Fitting a nanobody to LuxT

A glutamate on a loop of LuxT, a protein from the Vibrio harveyi group, meets a tryptophan, a threonine and a lysine of our starting nanobody. Around it, the target site mixes charged loop residues with polar and hydrophobic side chains on the neighbouring helices. All structures and binding effects here are model predictions, so experiments might show something different.

The target sequence: SNADGRIFKMFIEHLEFEKGLDAFSQSWIKALEDSEFLAILRLLFHHIVTSESAHEFAANGIDRLYKMVESQFGSGGDKELEWLIGRSLIQMSK

The starting nanobody: EVQLVESGGGVVQPGGSLRLSCVASRIIDDLFLMAWYRQTPGNQRDWLATIKGRDKTSYADSVKGRFTVSRDNAKNTVYLQMNSLRPEDTALYYCRDKLDDYWGQGTLVTVSS

Predicted starting complex, target first:
């Protein structure tokens, strides 16, 4: 939906794609201090585990992000993204 | 199907200016994450400039201060204003939608005396 597209764009707004993989990773880590970015991540993780329709939204958002990261950084980017997602979840659990 | 069409390339003398245009199809609804690249024969495409979200822009060091990316959502068009052109700016220039990974066909810029 239009709302789903806007949420994805708000998420991407926090991330740096043009300065290399290290800069991307650092922009994500910095974004974990931002309330908007965290709220979107919490929504994403919640919907992955709890709802069929919201699961599709979350899966689509993750798929788009993987495509962007893979296109920009290759398979090294995929691994970094997986690490960042895991790190984010662990940080939120504390 | 063609989603991005570049235009405005041509032959210009060193020190001159050109404005490139990239017209997007209606399937690309707000030009959220658009970029310009260029390519010389035998080389990979080099990133030049990106416009993201409302008004965030970034530039490669080689063009910073000389090139400006902008967009006009009413015309569904992204622009690259190129000033103080140099012979090394001679290349095929491409527009890209990075959100959905569409590329244009390119427009040729030749800078020579």
């Amino acid at each position: 939906s239009n709302a789903d597209g806007r949420i994805f764009k708000m998420f991407i707004e926090h991330l740096e794609f043009e300065k290399g993989l290290d800069a991307f990773s650092q922009s994500w880590i910095k974004a974990l201090e931002d309330s908007e970015f965290l709220a979107i991540l919490r929504l994403l993780f919640h919907h992955i585990v709890t709802s069929e329709s919201a699961h599709e939204f979350a899966a689509n958002g993750i798929d788009r992000l993987y495509k962007m990261v893979e296109s920009q950084f290759g398979s090294g980017g995929d691994k970094e993204l997986e690490w960042l997602i895991g790190r984010s979840l662990i940080q939120m659990s504390k | 199907e063609v989603q991005l069409v570049e235009s405005g390339g041509g032959v210009v003398q060193p020190g001159g200016s050109l404005r490139l245009s990239c017209v997007a199809s209606r399937i690309i609804d707000d030009l959220f994450l658009m970029a310009w690249y260029r390519q010389t024969p035998g080389n990979q495409r080099d990133w030049l400039a990106t416009i993201k979200g409302r008004d965030k822009t970034s530039y490669a060091d080689s063009v910073k201060g000389r090139f400006t990316v902008s967009r006009d959502n009413a015309k569904n068009t992204v622009y690259l204003q190129m000033n103080s052109l140099r012979p090394e700016d001679t290349a095929l220039y491409y527009c890209r939608d990075k959100l959905d990974d569409y590329w244009g066909q390119g427009t040729l810029v030749t800078v020579s005396s």

Residues are numbered sequentially along each chain, not by an antibody scheme. That glutamate is the target's E18: the binder's W47 rests against it, T50 hydrogen-bonds to it and K98 forms a salt bridge with it. Along the helices, the binder's F32 and L99 cover parts of the target's F8, K9 and I12, while binder aspartates pair with target K9 and R64. Each trial makes substitutions in the current lead, the best nanobody so far.

Does the D30→R variant show enhanced affinity over the starting design?

Prediction: No, diminished. D30, in CDR1, forms a salt bridge with the target's K9, and with arginine there the nanobody cannot be placed reliably. The likely cause is that an attraction has become a repulsion between positive charges. D30 stays.

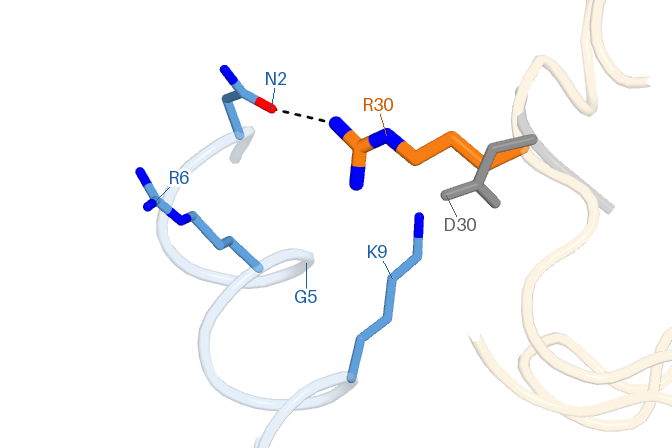
D30→R, with the old side chain in gray, the new one in orange and target residues N2, G5, R6 and K9 in blue. Throughout, dashed lines are the polar contacts of just the one model drawn; a bond that most other predictions lack is treated as absent in the text.

Does I28→S undermine what the current lead already does well against the target?

Prediction: Yes, it undermines it. I28, also in CDR1, has no consistent contact with LuxT, yet the serine variant lacks a dependable binding position. Contacts do not explain this, though isoleucine may help support the loop's shape. I28 is kept.

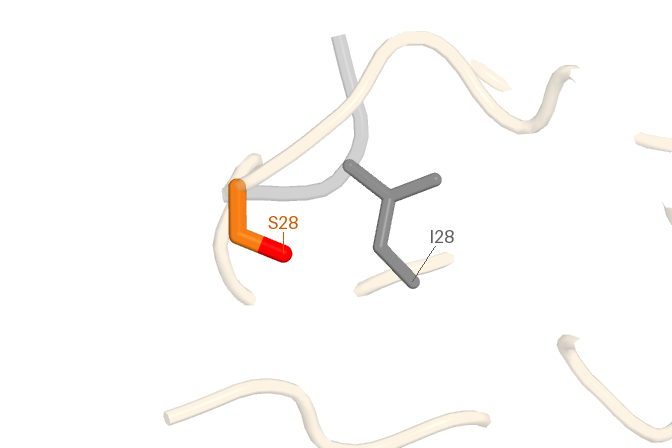
I28→S, with no target residue close enough to be drawn.

Should L33→F, R54→A, S58→E and L99→V go into the affinity-maturation round together?

Prediction: Yes; the set seems to boost binding. In CDR1, L33 only grazes the target's I12 and M68, whereas the larger F33 lies against F17 and M68, good hydrophobic partners for a ring. In CDR2, A54 makes a backbone hydrogen bond to target E13, which R54 hardly reaches. E58 presses on target E18 where serine only brushes it, but brings its negative charge near target E16.

In CDR3, V99 trades leucine's packing against target F8 and K9 for light contact with F8, I12, R64 and M68. The binder's D29 also moves its salt bridge from target K9 to R64, while gaining packing and a backbone hydrogen bond with K9. No single substitution can take the credit, and all four enter the current lead.

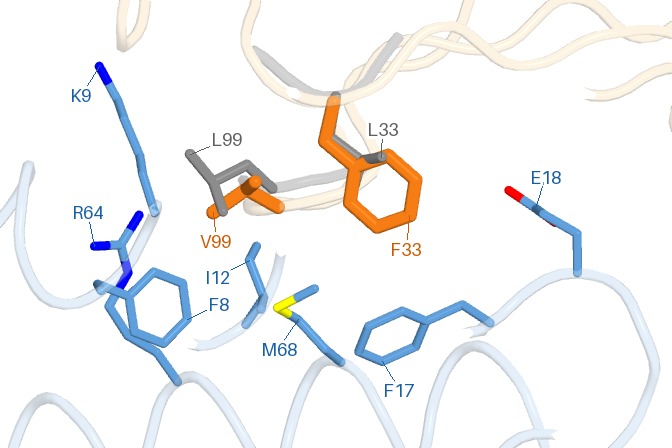
L99→V and L33→F, with target residues F8, K9, I12, F17, E18, R64 and M68.

Does the T57→I variant bind more tightly than the current lead?

Prediction: No, comparably. Neither side chain at this CDR2 position keeps in contact with LuxT, which probably explains the indifference. A hydrogen bond appears between binder D101 and target S71 without a clear benefit, and the lead keeps T57.

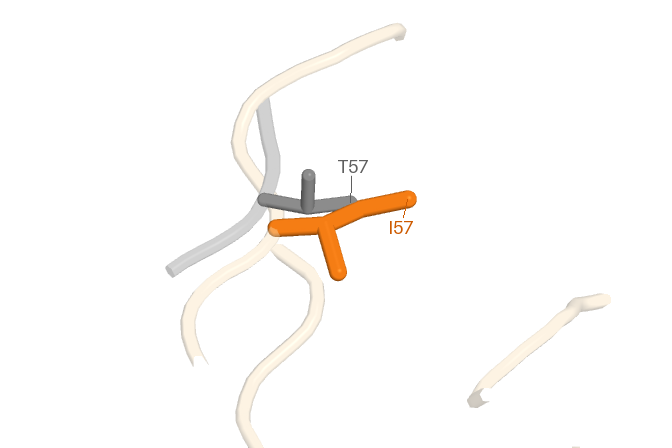
T57→I, with no target residue near enough to show.

Does K56→Y undermine the current lead's hold on the target?

Prediction: No, it builds on it. In this lead, K56 of CDR2 only skims the target's E16. Tyrosine hydrogen-bonds to E16 and lies against both E16 and E18. Lysine looks like the natural partner for an acidic loop, but a broad ring tipped with a hydroxyl seems to fit better. The binder's E58 also loses its unfavourable closeness to target E16 and settles against K19. Y56 is carried forward.

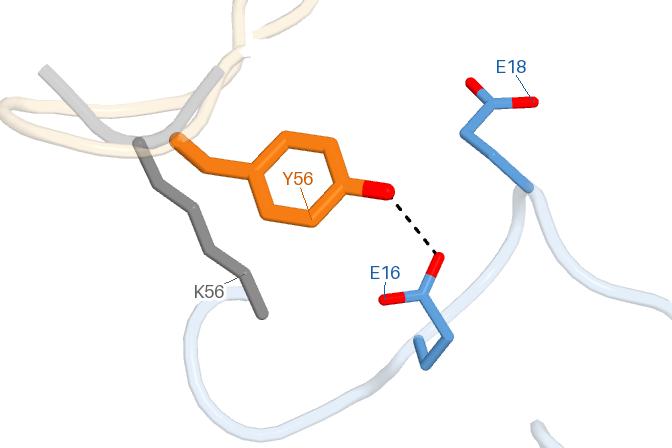
K56→Y beside the target's E16 and E18.

Should T50→D go into the affinity-maturation round?

Prediction: No; it seems to undermine binding severely. T50, in CDR2, hydrogen-bonds to the target's E18 and sits snugly against it, while the variant has no reliable bound arrangement. Aspartate presumably fails because it replaces a hydrogen-bond donor with a negative charge beside the glutamate. T50 stays.

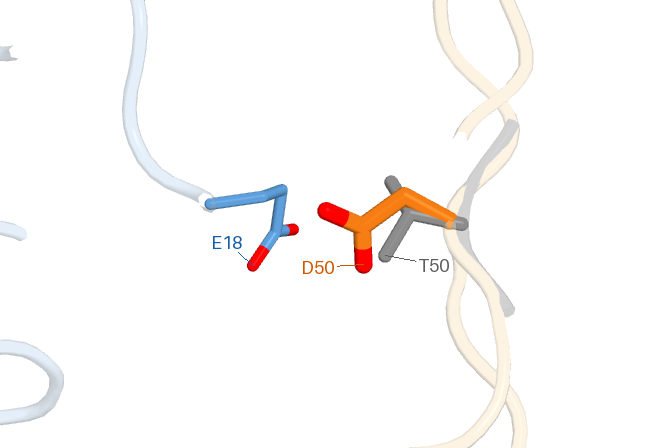
T50→D near target E18, with the variant laid onto the earlier design's pose.

Does the V99→Y variant show enhanced affinity over the current lead?

Prediction: Yes, enhanced. Valine makes only glancing contact with the target helices. Tyrosine packs against their F8, K9, R64 and M68 and adds a backbone hydrogen bond to R64. Its ring probably fills space that valine leaves open, meeting hydrophobic residues and the carbon stems of charged ones. Although binder D29 loses its backbone hydrogen bond to target K9, Y99 joins the lead.

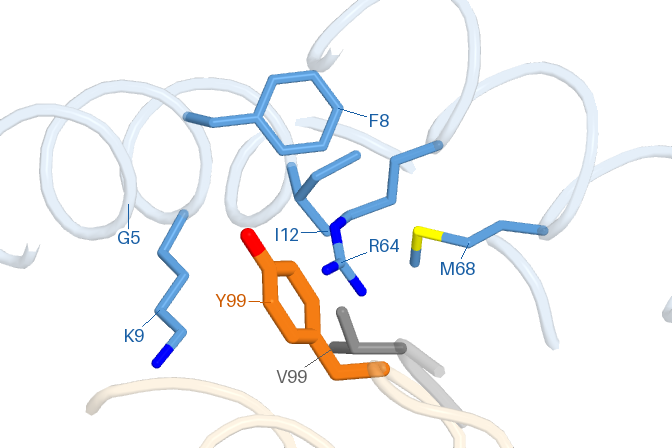
V99→Y among target residues G5, F8, K9, I12, R64 and M68.

Does D100→Y undermine what the current lead does well?

Prediction: No, it keeps pace. D100, in CDR3, forms a salt bridge with the target's R64, and tyrosine leans against that arginine instead. Aromatic rings pair well with arginine, so this may be an even trade. With no clear gain, the lead retains D100.

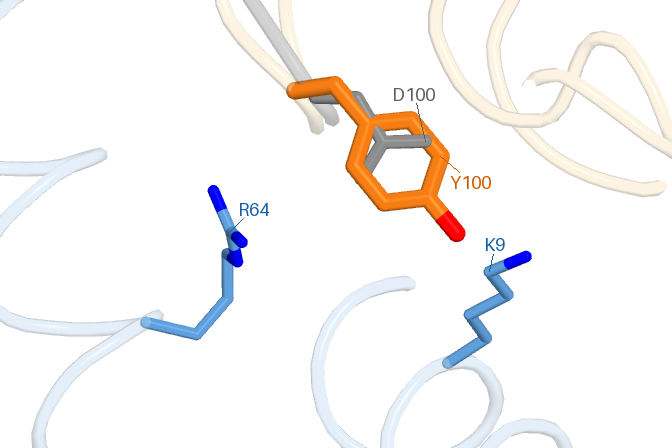
D100→Y with the target's K9 and R64.

Does D100→G belong in the affinity-maturation round?

Prediction: No; it seems to weaken binding greatly. Glycine has no side chain to offer target R64, and the complex no longer takes a well-defined form. Since tyrosine manages without the salt bridge, lost charge is unlikely to be the whole story. Glycine may also make CDR3 too flexible, and it is dropped.

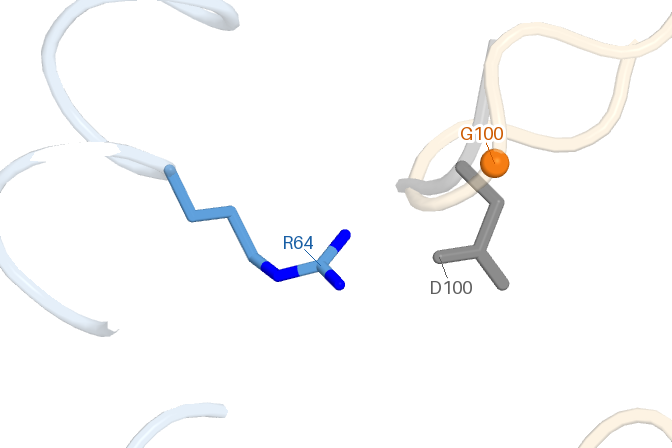
D100→G near target R64, with the variant overlaid on the earlier design's pose.

Does K98→Q enhance affinity over the current lead?

Prediction: No, affinity is sharply diminished. K98, in CDR3, forms a salt bridge with target E18 and a hydrogen bond with Q72. Glutamine keeps the hydrogen bond but cannot supply the charge. Binder A54 also loses its bond to target E13, and binder Y56 its packing against the acidic loop, although F33 gains contact with target I12. The salt bridge may therefore help seat CDR2 as well. K98 stays.

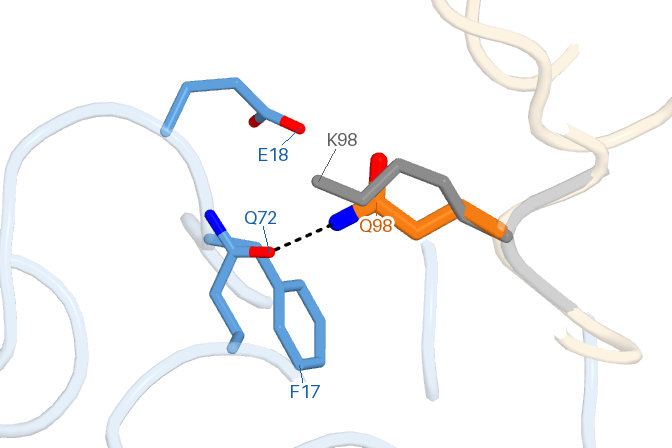
K98→Q with target residues F17, E18 and Q72.

Does K98→I undermine the current lead's binding?

Prediction: Yes, it undermines it. Isoleucine lies against target F17 and E18 and makes a backbone hydrogen bond to Q72, but the salt bridge is again gone. The binder's F33 shifts from target M68 to I12 and E18, and its Y37 bonds to the E18 backbone. Meanwhile, binder K52 and A54 lose their hydrogen bonds to target I12 and E13, respectively. The added packing may explain why the loss is smaller than with glutamine, but the lead keeps lysine.

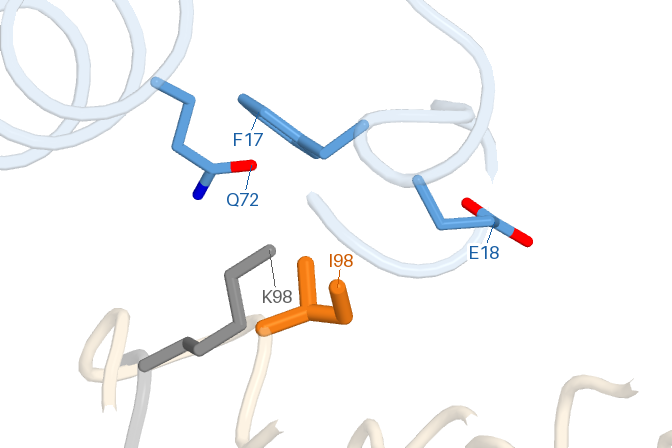
K98→I with target residues F17, E18 and Q72.

Should the reversion Y56→K go into the affinity-maturation round?

Prediction: No; it seems to weaken binding. Lysine merely brushes target E13 and E16, giving up tyrosine's hydrogen bond and packing. The binder's E58 leaves target K19 and again sits near the like-charged E16. This mirrors the earlier trial at this position, now with Y99 present, and Y56 remains.

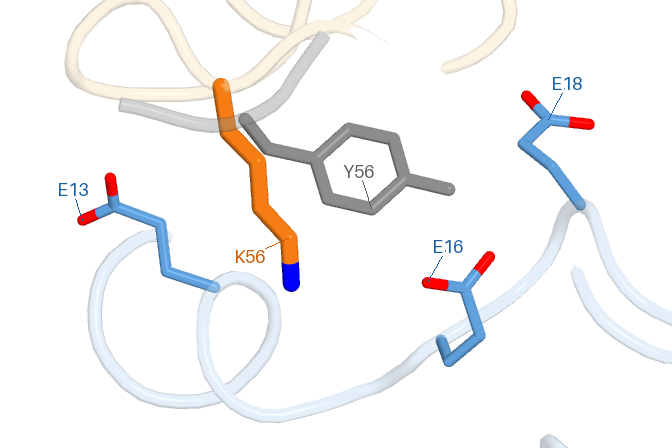
Y56→K beside the target's E13, E16 and E18.

Does the D101→L variant show enhanced affinity over the current lead?

Prediction: No, greatly diminished. D101, in CDR3, has only a faint contact with target S71, yet the leucine variant finds no convincing position on LuxT. That contact cannot explain so large a loss. Perhaps the aspartate helps shape the base of the loop. It is retained.

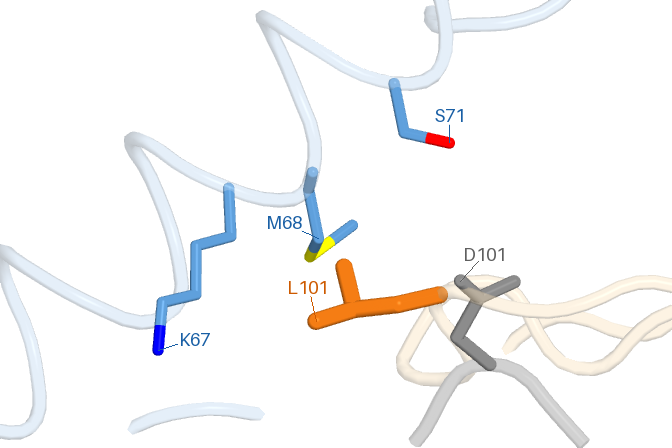
D101→L with target residues K67, M68 and S71.

Does Y56→N undermine what the current lead does well against the target?

Prediction: Yes, it sets binding back. Asparagine can form hydrogen bonds, but here it makes no lasting contact, whereas tyrosine engages target E16 and E18. Binder K52 gains a bond to the target's E13 backbone, and binder E58 moves from target K19 to lie against E18, near the negative E16. Taken with the lysine result, this suggests that tyrosine's reach and flat surface matter more than polarity alone. Y56 stays.

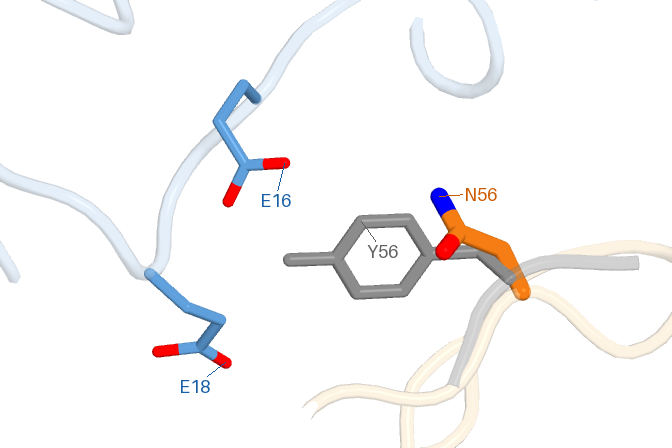
Y56→N beside the target's E16 and E18.

Should D100→N go into the affinity-maturation round?

Prediction: Optional; binding seems unaffected. The salt bridge with target R64 dwindles to a light touch at no evident cost. With aspartate, asparagine and tyrosine all tolerated, glycine's failure looks more like a matter of backbone flexibility than of charge. The lead continues with D100.

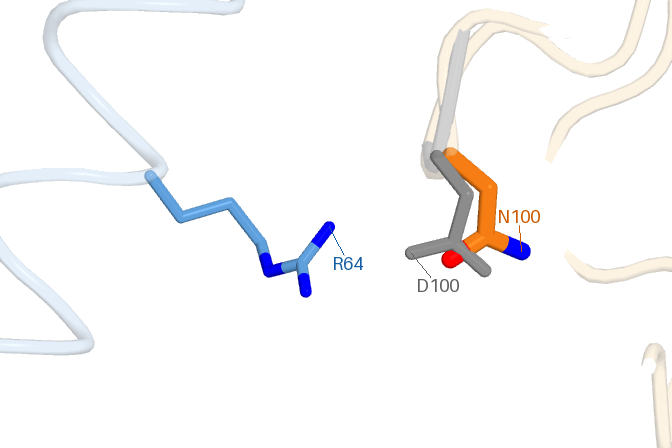
D100→N next to the target's R64.

Does the G53→N variant bind more tightly than the current lead?

Prediction: No, far more weakly. G53, in CDR2, just grazes target E13, and with asparagine the bound geometry becomes uncertain. The contacts give no clear reason. There may be no room for a side chain, or the turn may need backbone angles that suit glycine. G53 is kept.

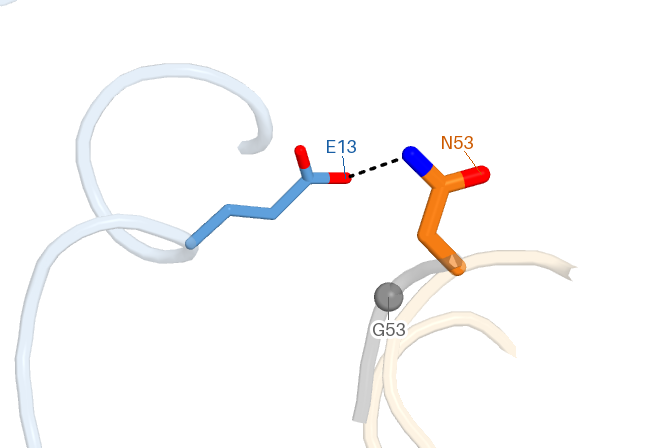
G53→N next to the target's E13.

Does K52→R undermine the current lead's hold on LuxT?

Prediction: Yes, severely. K52, in CDR2, hydrogen-bonds to the target backbone at I12 and L15. Arginine keeps only the L15 bond, and binder A54 loses its bond to target E13. Since the charge is unchanged, the likely problem is shape: lysine's compact tip may fit among backbone oxygens where arginine's wide, flat one cannot. K52 stays.

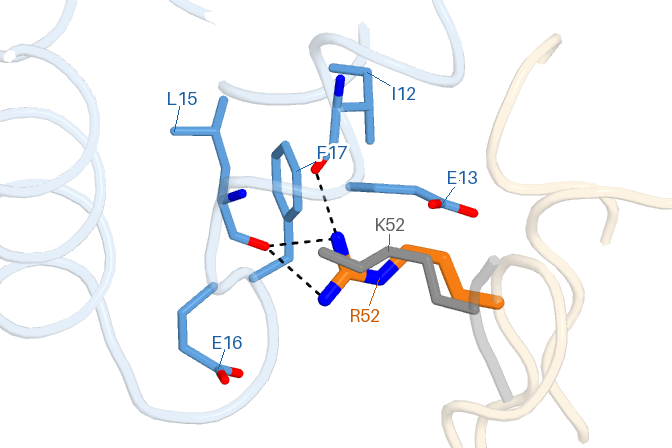
K52→R with target residues I12, E13, L15, E16 and F17.

Should F32→R go into the affinity-maturation round?

Prediction: No; it seems to undermine binding badly. F32, in CDR1, lies across target K9, I12 and E13, and the arginine variant yields no trustworthy complex. It probably both removes hydrophobic cover from I12 and puts a positive charge beside K9. F32 remains.

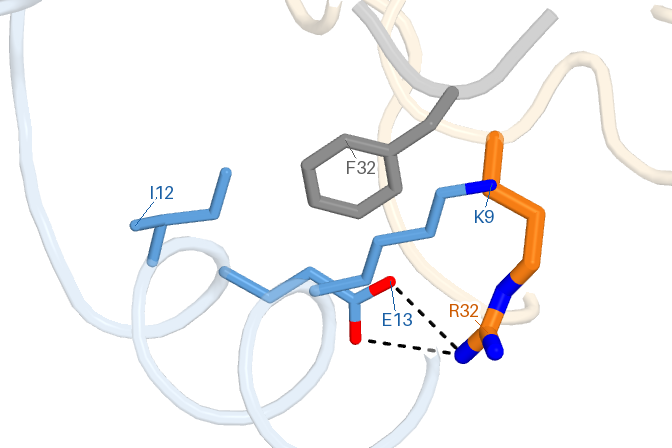
F32→R with target residues K9, I12 and E13.

The best design overall carries L33→F, R54→A, K56→Y, S58→E and L99→Y, the last reached by way of valine. It is predicted to bind far better than the starting nanobody, with moderate confidence in the modelled interface.

Its sequence: EVQLVESGGGVVQPGGSLRLSCVASRIIDDLFFMAWYRQTPGNQRDWLATIKGADYTEYADSVKGRFTVSRDNAKNTVYLQMNSLRPEDTALYYCRDKYDDYWGQGTLVTVSS

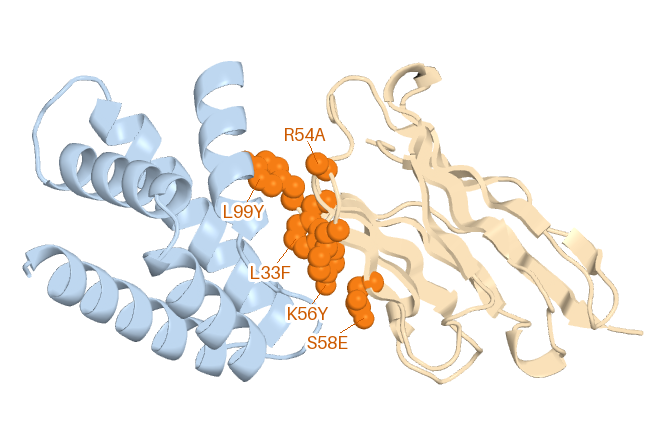
The whole final complex, with the target in pale blue, the binder in pale orange and side chains that differ from the start as orange spheres.

At the target's acidic loop, the predictions favor surrounding E18 with a hydrogen-bond donor at binder position 50, a lysine at 98 and a tyrosine at 56, which also bonds to target E16. They prefer lysine to arginine at binder position 52, against the target backbone. On the helices they favor aromatic rings, with binder F32 over target K9, I12 and E13, and binder Y99 against target F8, K9, R64 and M68. An aspartate at binder position 30 complements K9. The binder's F33, A54 and E58 also make contacts, E58 through a salt bridge with target K19, but their individual worth is untested.

The predictions argue against putting a negative charge at binder position 50, a positive one at 30 or 32, or a neutral residue at 98. Position 100 tolerates asparagine or tyrosine in place of aspartate, but not glycine. They also favor keeping the binder's I28, G53 and D101, which make little or no contact with LuxT but may hold the binding loops in shape.